Client: A methionine on a strand of RimM, the bacterial ribosome maturation factor, lies amid a nonpolar patch bordered by glutamates. That patch is my site.

The target is: MELLIAGKVLGSHNLKGEVKVISDLDNIEVLVGNKVILELADSQQKLLTIKKIEHLVANKWIFSFEEIKNKQDTIEIRNANIKVRRDIVGIGEDEYLVSDMIGFKVYDVKGDEYLGEITEIMDTAAHDIYVIESEEFETMIPDVDVFIKNIDFENRKMLVDTIEGMKESKVKK

My starting 67-residue minibinder is: SRRERIREEFLRFARELIEKIREENPGIDEPLVRLLELEAYRIIRQNPDFTLEEYKAKFEEFVRERQ

Co-folded model of the target and the binder:
Amino acid sequence: MELLIAGKVLGSHNLKGEVKVISDLDNIEVLVGNKVILELADSQQKLLTIKKIEHLVANKWIFSFEEIKNKQDTIEIRNANIKVRRDIVGIGEDEYLVSDMIGFKVYDVKGDEYLGEITEIMDTAAHDIYVIESEEFETMIPDVDVFIKNIDFENRKMLVDTIEGMKESKVKK
Amino acid sequence: SRRERIREEFLRFARELIEKIREENPGIDEPLVRLLELEAYRIIRQNPDFTLEEYKAKFEEFVRERQ
């Protein structure tokens, strides 16, 4: 997956979770509605969905994200790079970012246990659900921060923190 | 389609039951709530041809075993 930096989060814009973003992309507004990668200051990555983009001045913009609801939520993404697949800049819709996650190798933070590969991503009204499969196990994990700790798009890896009940043995099937 | 309507009605049932559980157990652990939500989707994925009543029964069994 070839990525480019579309912009950088400067900081909070208001109490409603909007953030200031610096970007030289003239057509950045076409990204509204897309899932995009936020590369955090510690190099961890997460997916956010762009809800709204407004031009502020010069190369500065105001973004809102579906997942960022208030000013407190913006602290984590301060100084993050907004990364997108290189080939969507002219098109503005990324139909492939999520489907390209099929085949990512998934590891549990607990002892670096290998859980398998993402085989399916289920879209629900509230959040996506990752289906991870190995020969022995099927693991299903909601896309929420308590469980998804890092998504490494460059190395095609995902780090998760599971709880009892998410991993299910295939042996009786 | 008919299968989509069955799944939607089951998911609505599951969300309502989870909400009731939250109301009856105000201190419930949020990861457990997420597990209950997840199980509804797992039941659909593992049993694509269940009737609505089979979906409900399977989900209620899971809830009972956890509560």

How do they meet?

Consultant: Every structure and binding change here is a computational prediction, not an observation. That methionine is Met140; residues numbered above 100 are the target's, the rest the binder's. Helix 2 of the binder lays Leu38 against Ile129, Met140, Pro142 and Met166, flanked by Leu35 and Tyr41, while Arg42 and Arg45 reach the glutamates.

Client: What does Leu35Ile + Tyr41Leu + Arg42Met + Arg45Gln do?

Consultant: It is predicted to destabilize the complex. No reliable pose emerges. Arg42 loses the charge that pairs with Glu168, and Arg45 the charge for Glu120, Glu133 and Glu138. That may matter, but no swap is isolated.

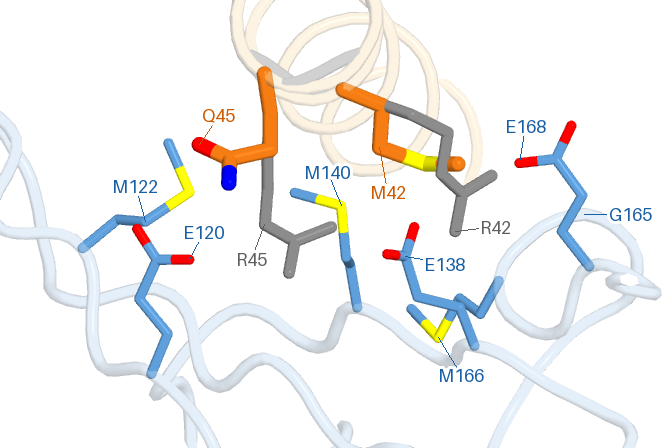
Arg42Met + Arg45Gln overlaid on the earlier pose near Glu120, Glu138, Met140 and Glu168, with old side chains gray, new ones orange and target residues blue. Throughout, dashed lines are the polar contacts of just the one model drawn; a bond that most other predictions lack is treated as absent in the text.

Client: And Glu39Lys, in helix 2?

Consultant: The modelled interface improves, making this the running best. Glu39 has no lasting partner, whereas Lys39 forms a salt bridge with Glu168, and Arg42 gains one with Glu138. A positive charge probably suits this acidic edge.

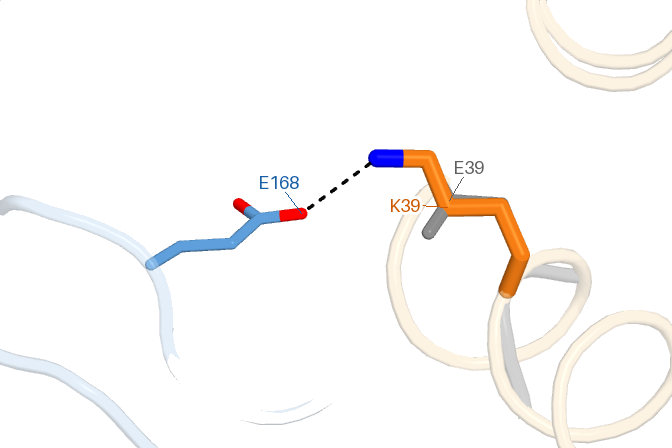
Glu39Lys beside the target's Glu168.

Client: How about Leu35Met + Glu37His + Lys39Phe + Arg42Met?

Consultant: That variant is far inferior by the score and cannot be placed with confidence. Nonpolar side chains replace Lys39 and Arg42, both partners of Glu168, which plausibly contributes.

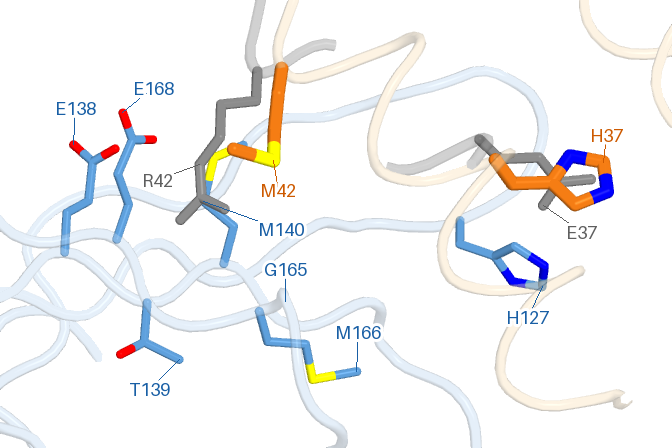
Arg42Met + Glu37His with the target's His127, Glu138, Met140 and Glu168.

Client: Leu32Val + Leu38Tyr + Arg45Leu?

Consultant: It is predicted to bind much more weakly, with no dependable pose. Tyrosine may be too bulky where Leu38 meets Ile129, Met140 and Pro142, and leucine cannot replace Arg45's salt bridges.

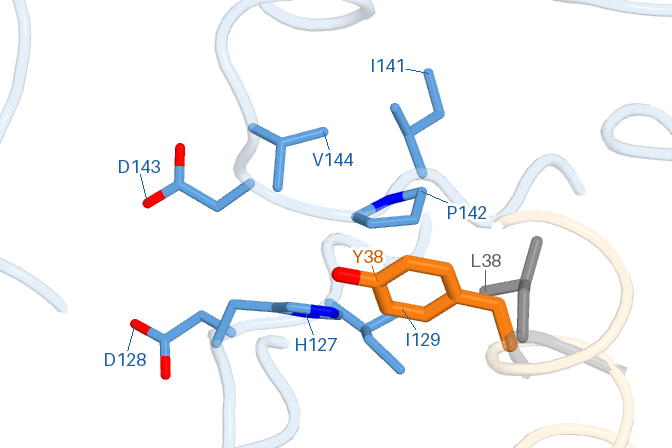
Leu38Tyr overlaid on the earlier pose near the target's Ile129 and Pro142.

Client: What about Leu38Met + Arg42Gln?

Consultant: The pair is predicted to stabilize the complex and is carried forward. Met38 keeps leucine's contacts and also reaches Met166, perhaps because it is longer and more flexible. Gln42 gives up the salt bridges but still lies against Met140 and Glu168 and hydrogen-bonds to Met166's backbone. Arg34 shifts from Phe147 to Pro142 and Val144. Neither swap can take sole credit.

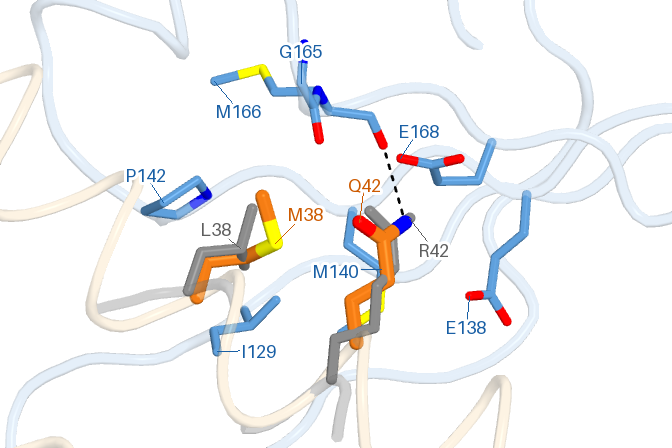
Leu38Met + Arg42Gln among the target's Ile129, Met140, Met166 and Glu168.

Client: Asn47Tyr, in the loop after helix 2?

Consultant: This variant is superior by the score, so Tyr47 stays. Neither side chain steadily touches RimM, and Gln46 loses a hydrogen bond to Glu138, so the contacts don't explain the gain.

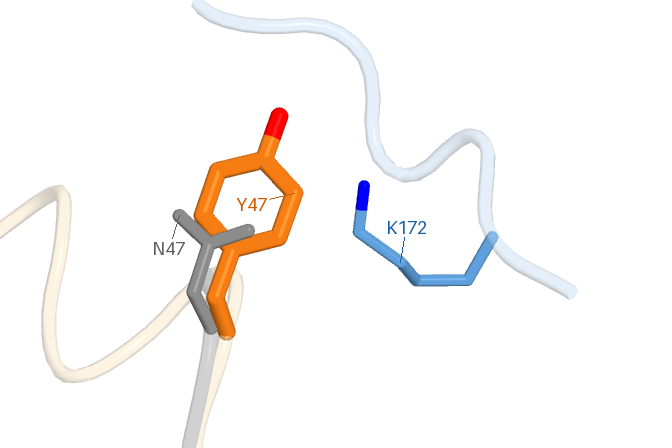
Asn47Tyr with the target's Lys172.

Client: Leu32His + Glu61Ala, in helices 2 and 3?

Consultant: Together they are predicted to weaken binding and are dropped. Neither position engages the target before or after, leaving the cause unclear.

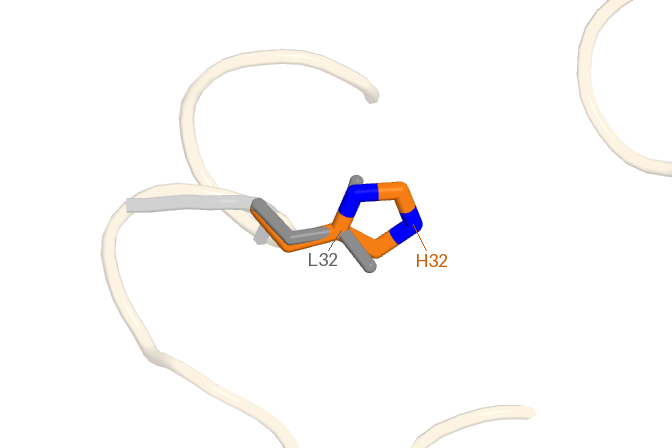
Leu32His, with no target residue close enough to draw.

Client: What happens with Glu37Tyr + Gln42Phe + Arg66Asn?

Consultant: The modelled interface deteriorates sharply, and the binder's placement becomes uncertain. In the running best, Glu37 hydrogen-bonds to His127, Gln42 does so to Met166's backbone, and Arg66 in helix 3 pairs with Glu164. The replacements probably disrupt these polar links; phenylalanine's ring cannot donate the bond that glutamine does.

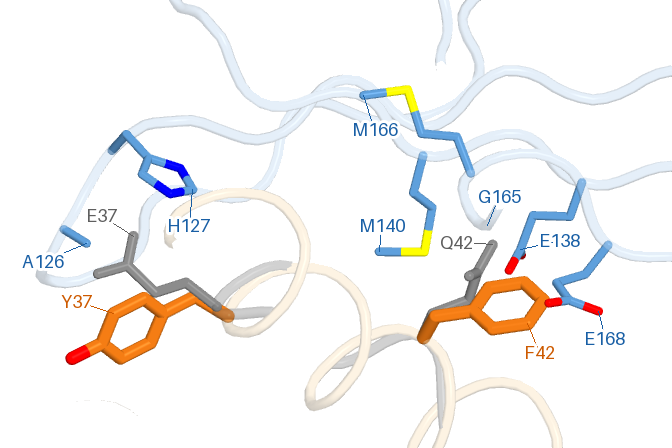
Gln42Phe + Glu37Tyr overlaid on the earlier pose near the target's His127, Met140 and Met166.

Client: Leu35Met + Glu37Asn + Gln46Arg?

Consultant: It is inferior by the score, and the running best stands. Met35 adds Met166 to its Ile163 contact, and Arg46 leaves Glu168 for Lys172 and the backbone of Ser169 and Val171. The shorter Asn37, however, only grazes Thr124 and His127. Losing the His127 hydrogen bond may outweigh the additions.

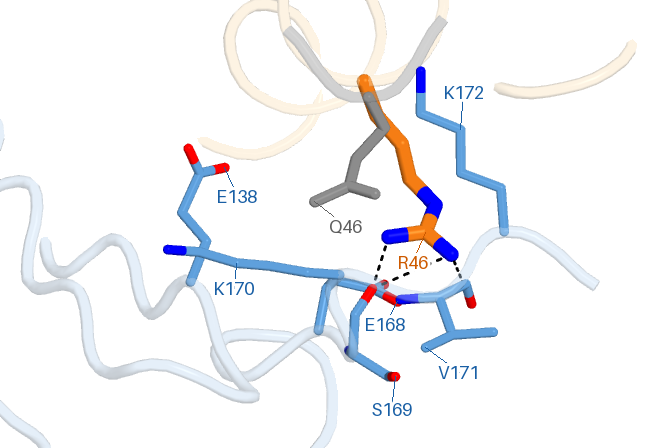
Gln46Arg near the target's Ser169, Val171 and Lys172.

Client: And Ile18Val + Pro31Ala + Gln46Arg + Lys58Arg?

Consultant: This set is predicted to bind more tightly and becomes the running best. Ala31 keeps proline's contacts with Val146 and Phe147, while positions 18 and 58 stay off the target. Arg46 trades contact with Glu168 for a hydrogen bond to Ser169's backbone, though Arg45 loses Glu133. Arginine's reach may help, but the previous variant has that swap too, so it guarantees nothing.

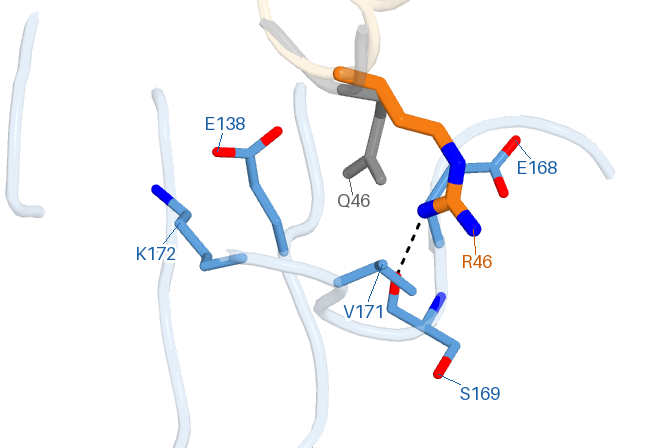
Gln46Arg near the target's Glu168 and Ser169.

Client: Ala31Leu + Arg34Leu + Met38Val + Val63Ile?

Consultant: These are predicted to destabilize the complex greatly. Val38 holds Met140 and Pro142 but loses Ile129 and Met166, and Leu34 touches Phe147 instead of Pro142 and Val144. Leu31 gains Ile163 as Leu35 loses it; position 63 makes no steady contact. An underfilled centre is one plausible cause, despite new polar links elsewhere.

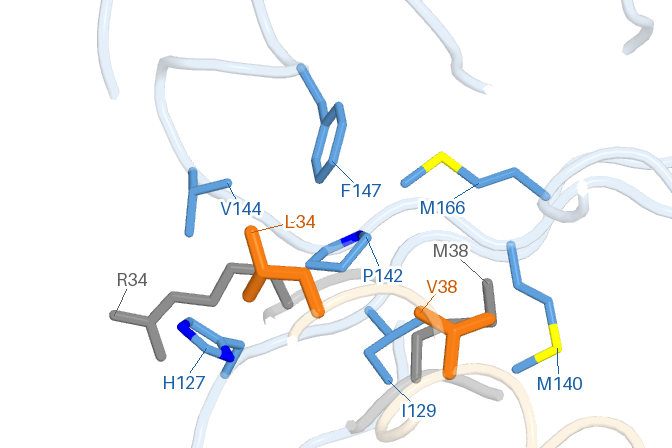
Met38Val + Arg34Leu with the target's Ile129, Met140, Pro142 and Phe147.

Client: How does Leu35Asn + Met38Thr fare?

Consultant: Binding is predicted to weaken severely. Asn35 retains Ile163 but not Gly165 or Met166, and Thr38 also loses Met166. Arg34 and Glu37 let go of their partners too. Small polar side chains likely cover this greasy patch poorly.

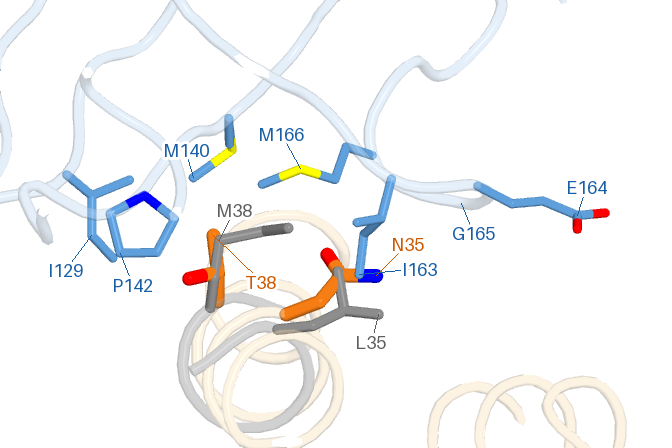
Leu35Asn + Met38Thr against the target's Met140, Ile163 and Met166.

Client: Arg15Pro + Leu32His + Leu36Phe?

Consultant: By the score this variant is superior, and all three swaps are kept. None of these positions holds a target contact before or after, and Arg66 loses a hydrogen bond to Glu164's backbone, so the gain is unexplained. Proline usually strains a helix, making Pro15 in helix 1 a poor basis for generalizing.

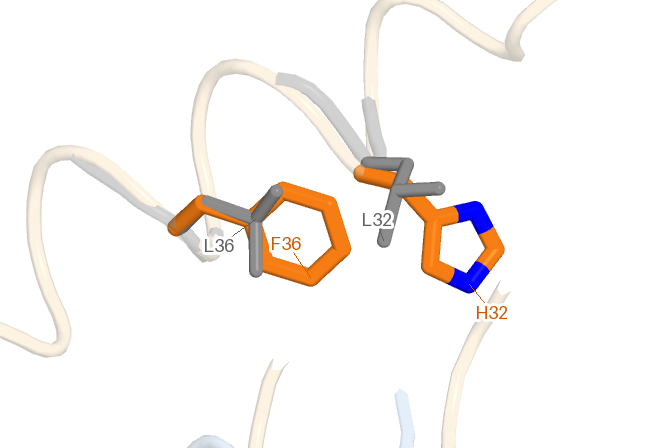
Leu32His + Leu36Phe, with no target residue within drawing range.

Client: Lys56Ile, in helix 3?

Consultant: The modelled interface deteriorates, so Lys56 stays. Neither residue contacts RimM steadily, yet Leu35 loses Met166 and Arg66 loses its salt bridge with Glu164. That suggests an indirect effect on how the helices sit.

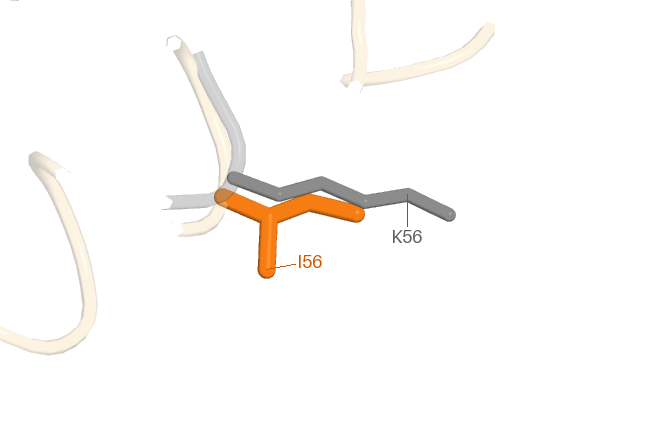
Lys56Ile, with no target residue near enough to show.

Client: Ile21Val, in helix 1?

Consultant: Predicted binding is essentially unchanged, and the swap is not adopted. It trims a methyl group at a position that stays clear of the interface.

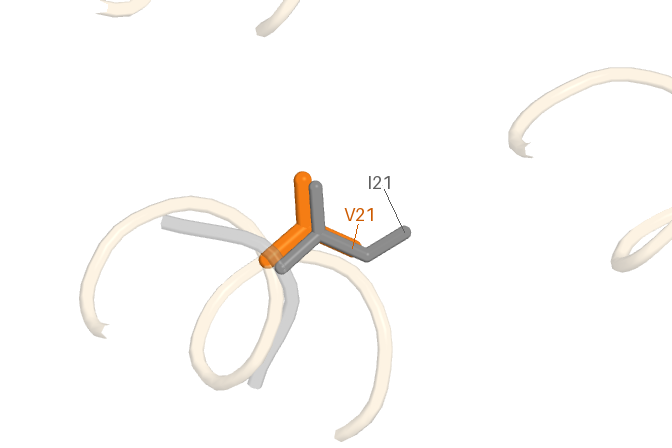
Ile21Val, with no target residue in range.

Client: What about Leu35Tyr + Tyr41His + Gln42Asn + Arg46Gln?

Consultant: It is predicted to bind far more weakly. Tyr35 keeps leucine's contacts and adds a hydrogen bond to Gly165's backbone. But His41 loses Met122, Asn42 loses Glu168 and the Met166 backbone bond, and Gln46 has only a hydrogen bond to Glu168 in place of a salt bridge and the Ser169 link. Shortening these side chains together probably costs too much reach.

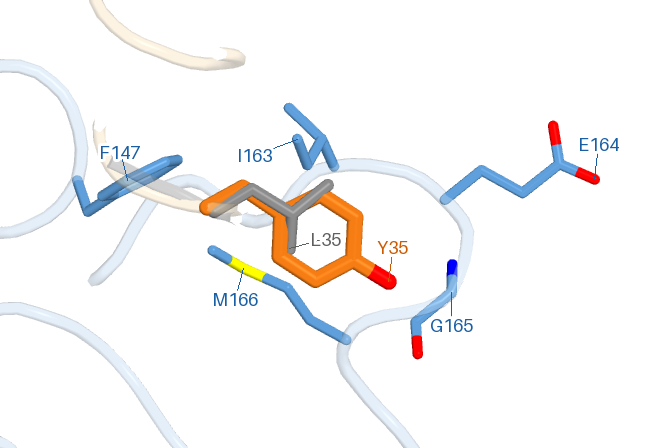
Leu35Tyr beside the target's Ile163, Gly165 and Met166.

Client: Glu4Met + Val33Ile + Phe50Ala?

Consultant: The variant is about level by the score, so the running best is retained. These positions, in helix 1, helix 2 and a loop, have no lasting target contact either way. Arg46 loses its salt bridge with Glu168 without evident net cost.

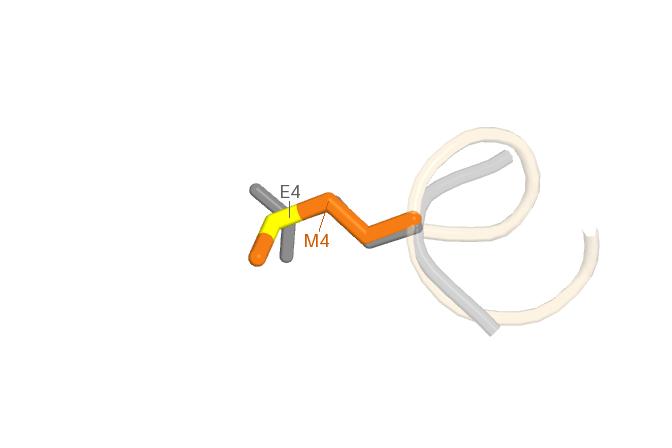
Glu4Met, with no target residue close enough to appear.

Client: And Tyr41Leu alone?

Consultant: That swap is predicted to weaken binding and is left out. Tyr41 spans Met122, Thr124 and Ile129, whereas leucine reaches only Met122. The links from Arg34 to Pro142 and Glu37 to His127 also go, as does Arg46's salt bridge. The broad ring seems to help seat helix 2.

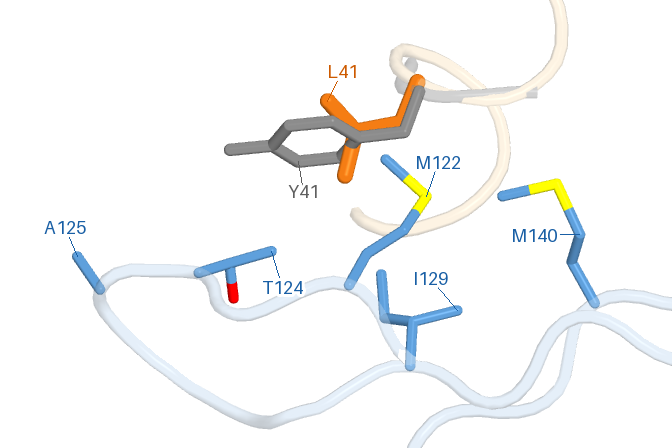
Tyr41Leu against the target's Met122, Thr124 and Ile129.

Client: Lys56Ile + Glu61Ala?

Consultant: The pair is predicted to destabilize the complex. Both helix 3 positions remain out of contact, but Arg66 loses its Glu164 salt bridge, as with Lys56Ile alone, again suggesting an indirect effect.

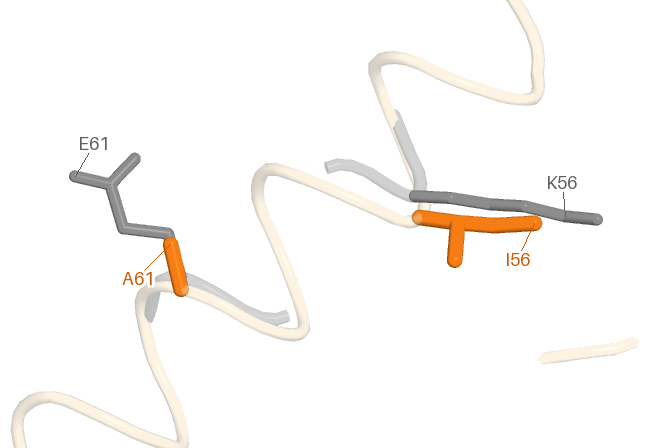
Lys56Ile + Glu61Ala, with no target residue near enough to draw.

Client: Which design is best overall?

Consultant: The one carrying Arg15Pro + Ile18Val + Pro31Ala + Leu32His + Leu36Phe + Leu38Met + Glu39Lys + Arg42Gln + Gln46Arg + Asn47Tyr + Lys58Arg. It is predicted to bind far more tightly than the start, with a confidently modelled interface.

Its sequence is: SRRERIREEFLRFAPELVEKIREENPGIDEAHVRLFEMKAYQIIRRYPDFTLEEYKARFEEFVRERQ

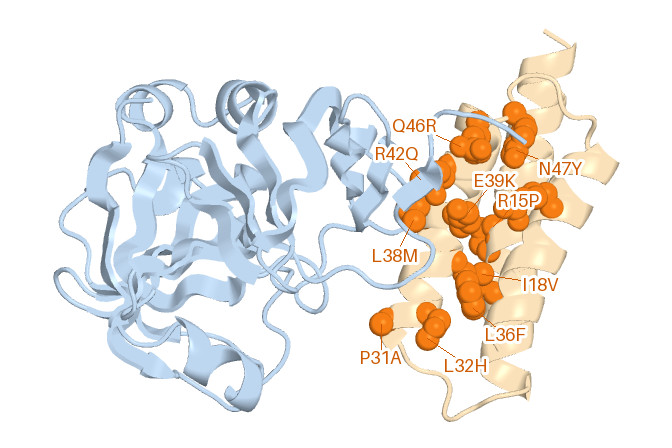
The whole final complex, target pale blue and binder pale orange, with side chains that differ from the start as orange spheres.

Client: So what does this target want from a binder?

Consultant: The predictions favor a helix with a well-filled nonpolar centre: Met38 over Ile129, Met140, Pro142 and Met166; Leu35 against Ile163, Gly165 and Met166; and a broad aromatic, Tyr41, across Met122, Thr124 and Ile129. Ala31 and Arg34 cover the Phe147 end.

Around that centre they favor long polar side chains: Gln42 for Met166's backbone, Glu37 for His127, and positive charges facing the glutamates. Lys39 and Arg46 meet Glu168, Arg45 meets Glu120 and Glu138, and Arg66 meets Glu164. Of these interface choices, only Lys39 and Tyr41 are supported by single swaps; the rest are inferred from combinations.

They disfavor variants with small or polar residues at 35 and 38, tyrosine at either, nonpolar replacements at 42, or no charge at 45. They also disfavor isoleucine at 56, so even positions away from the interface need care.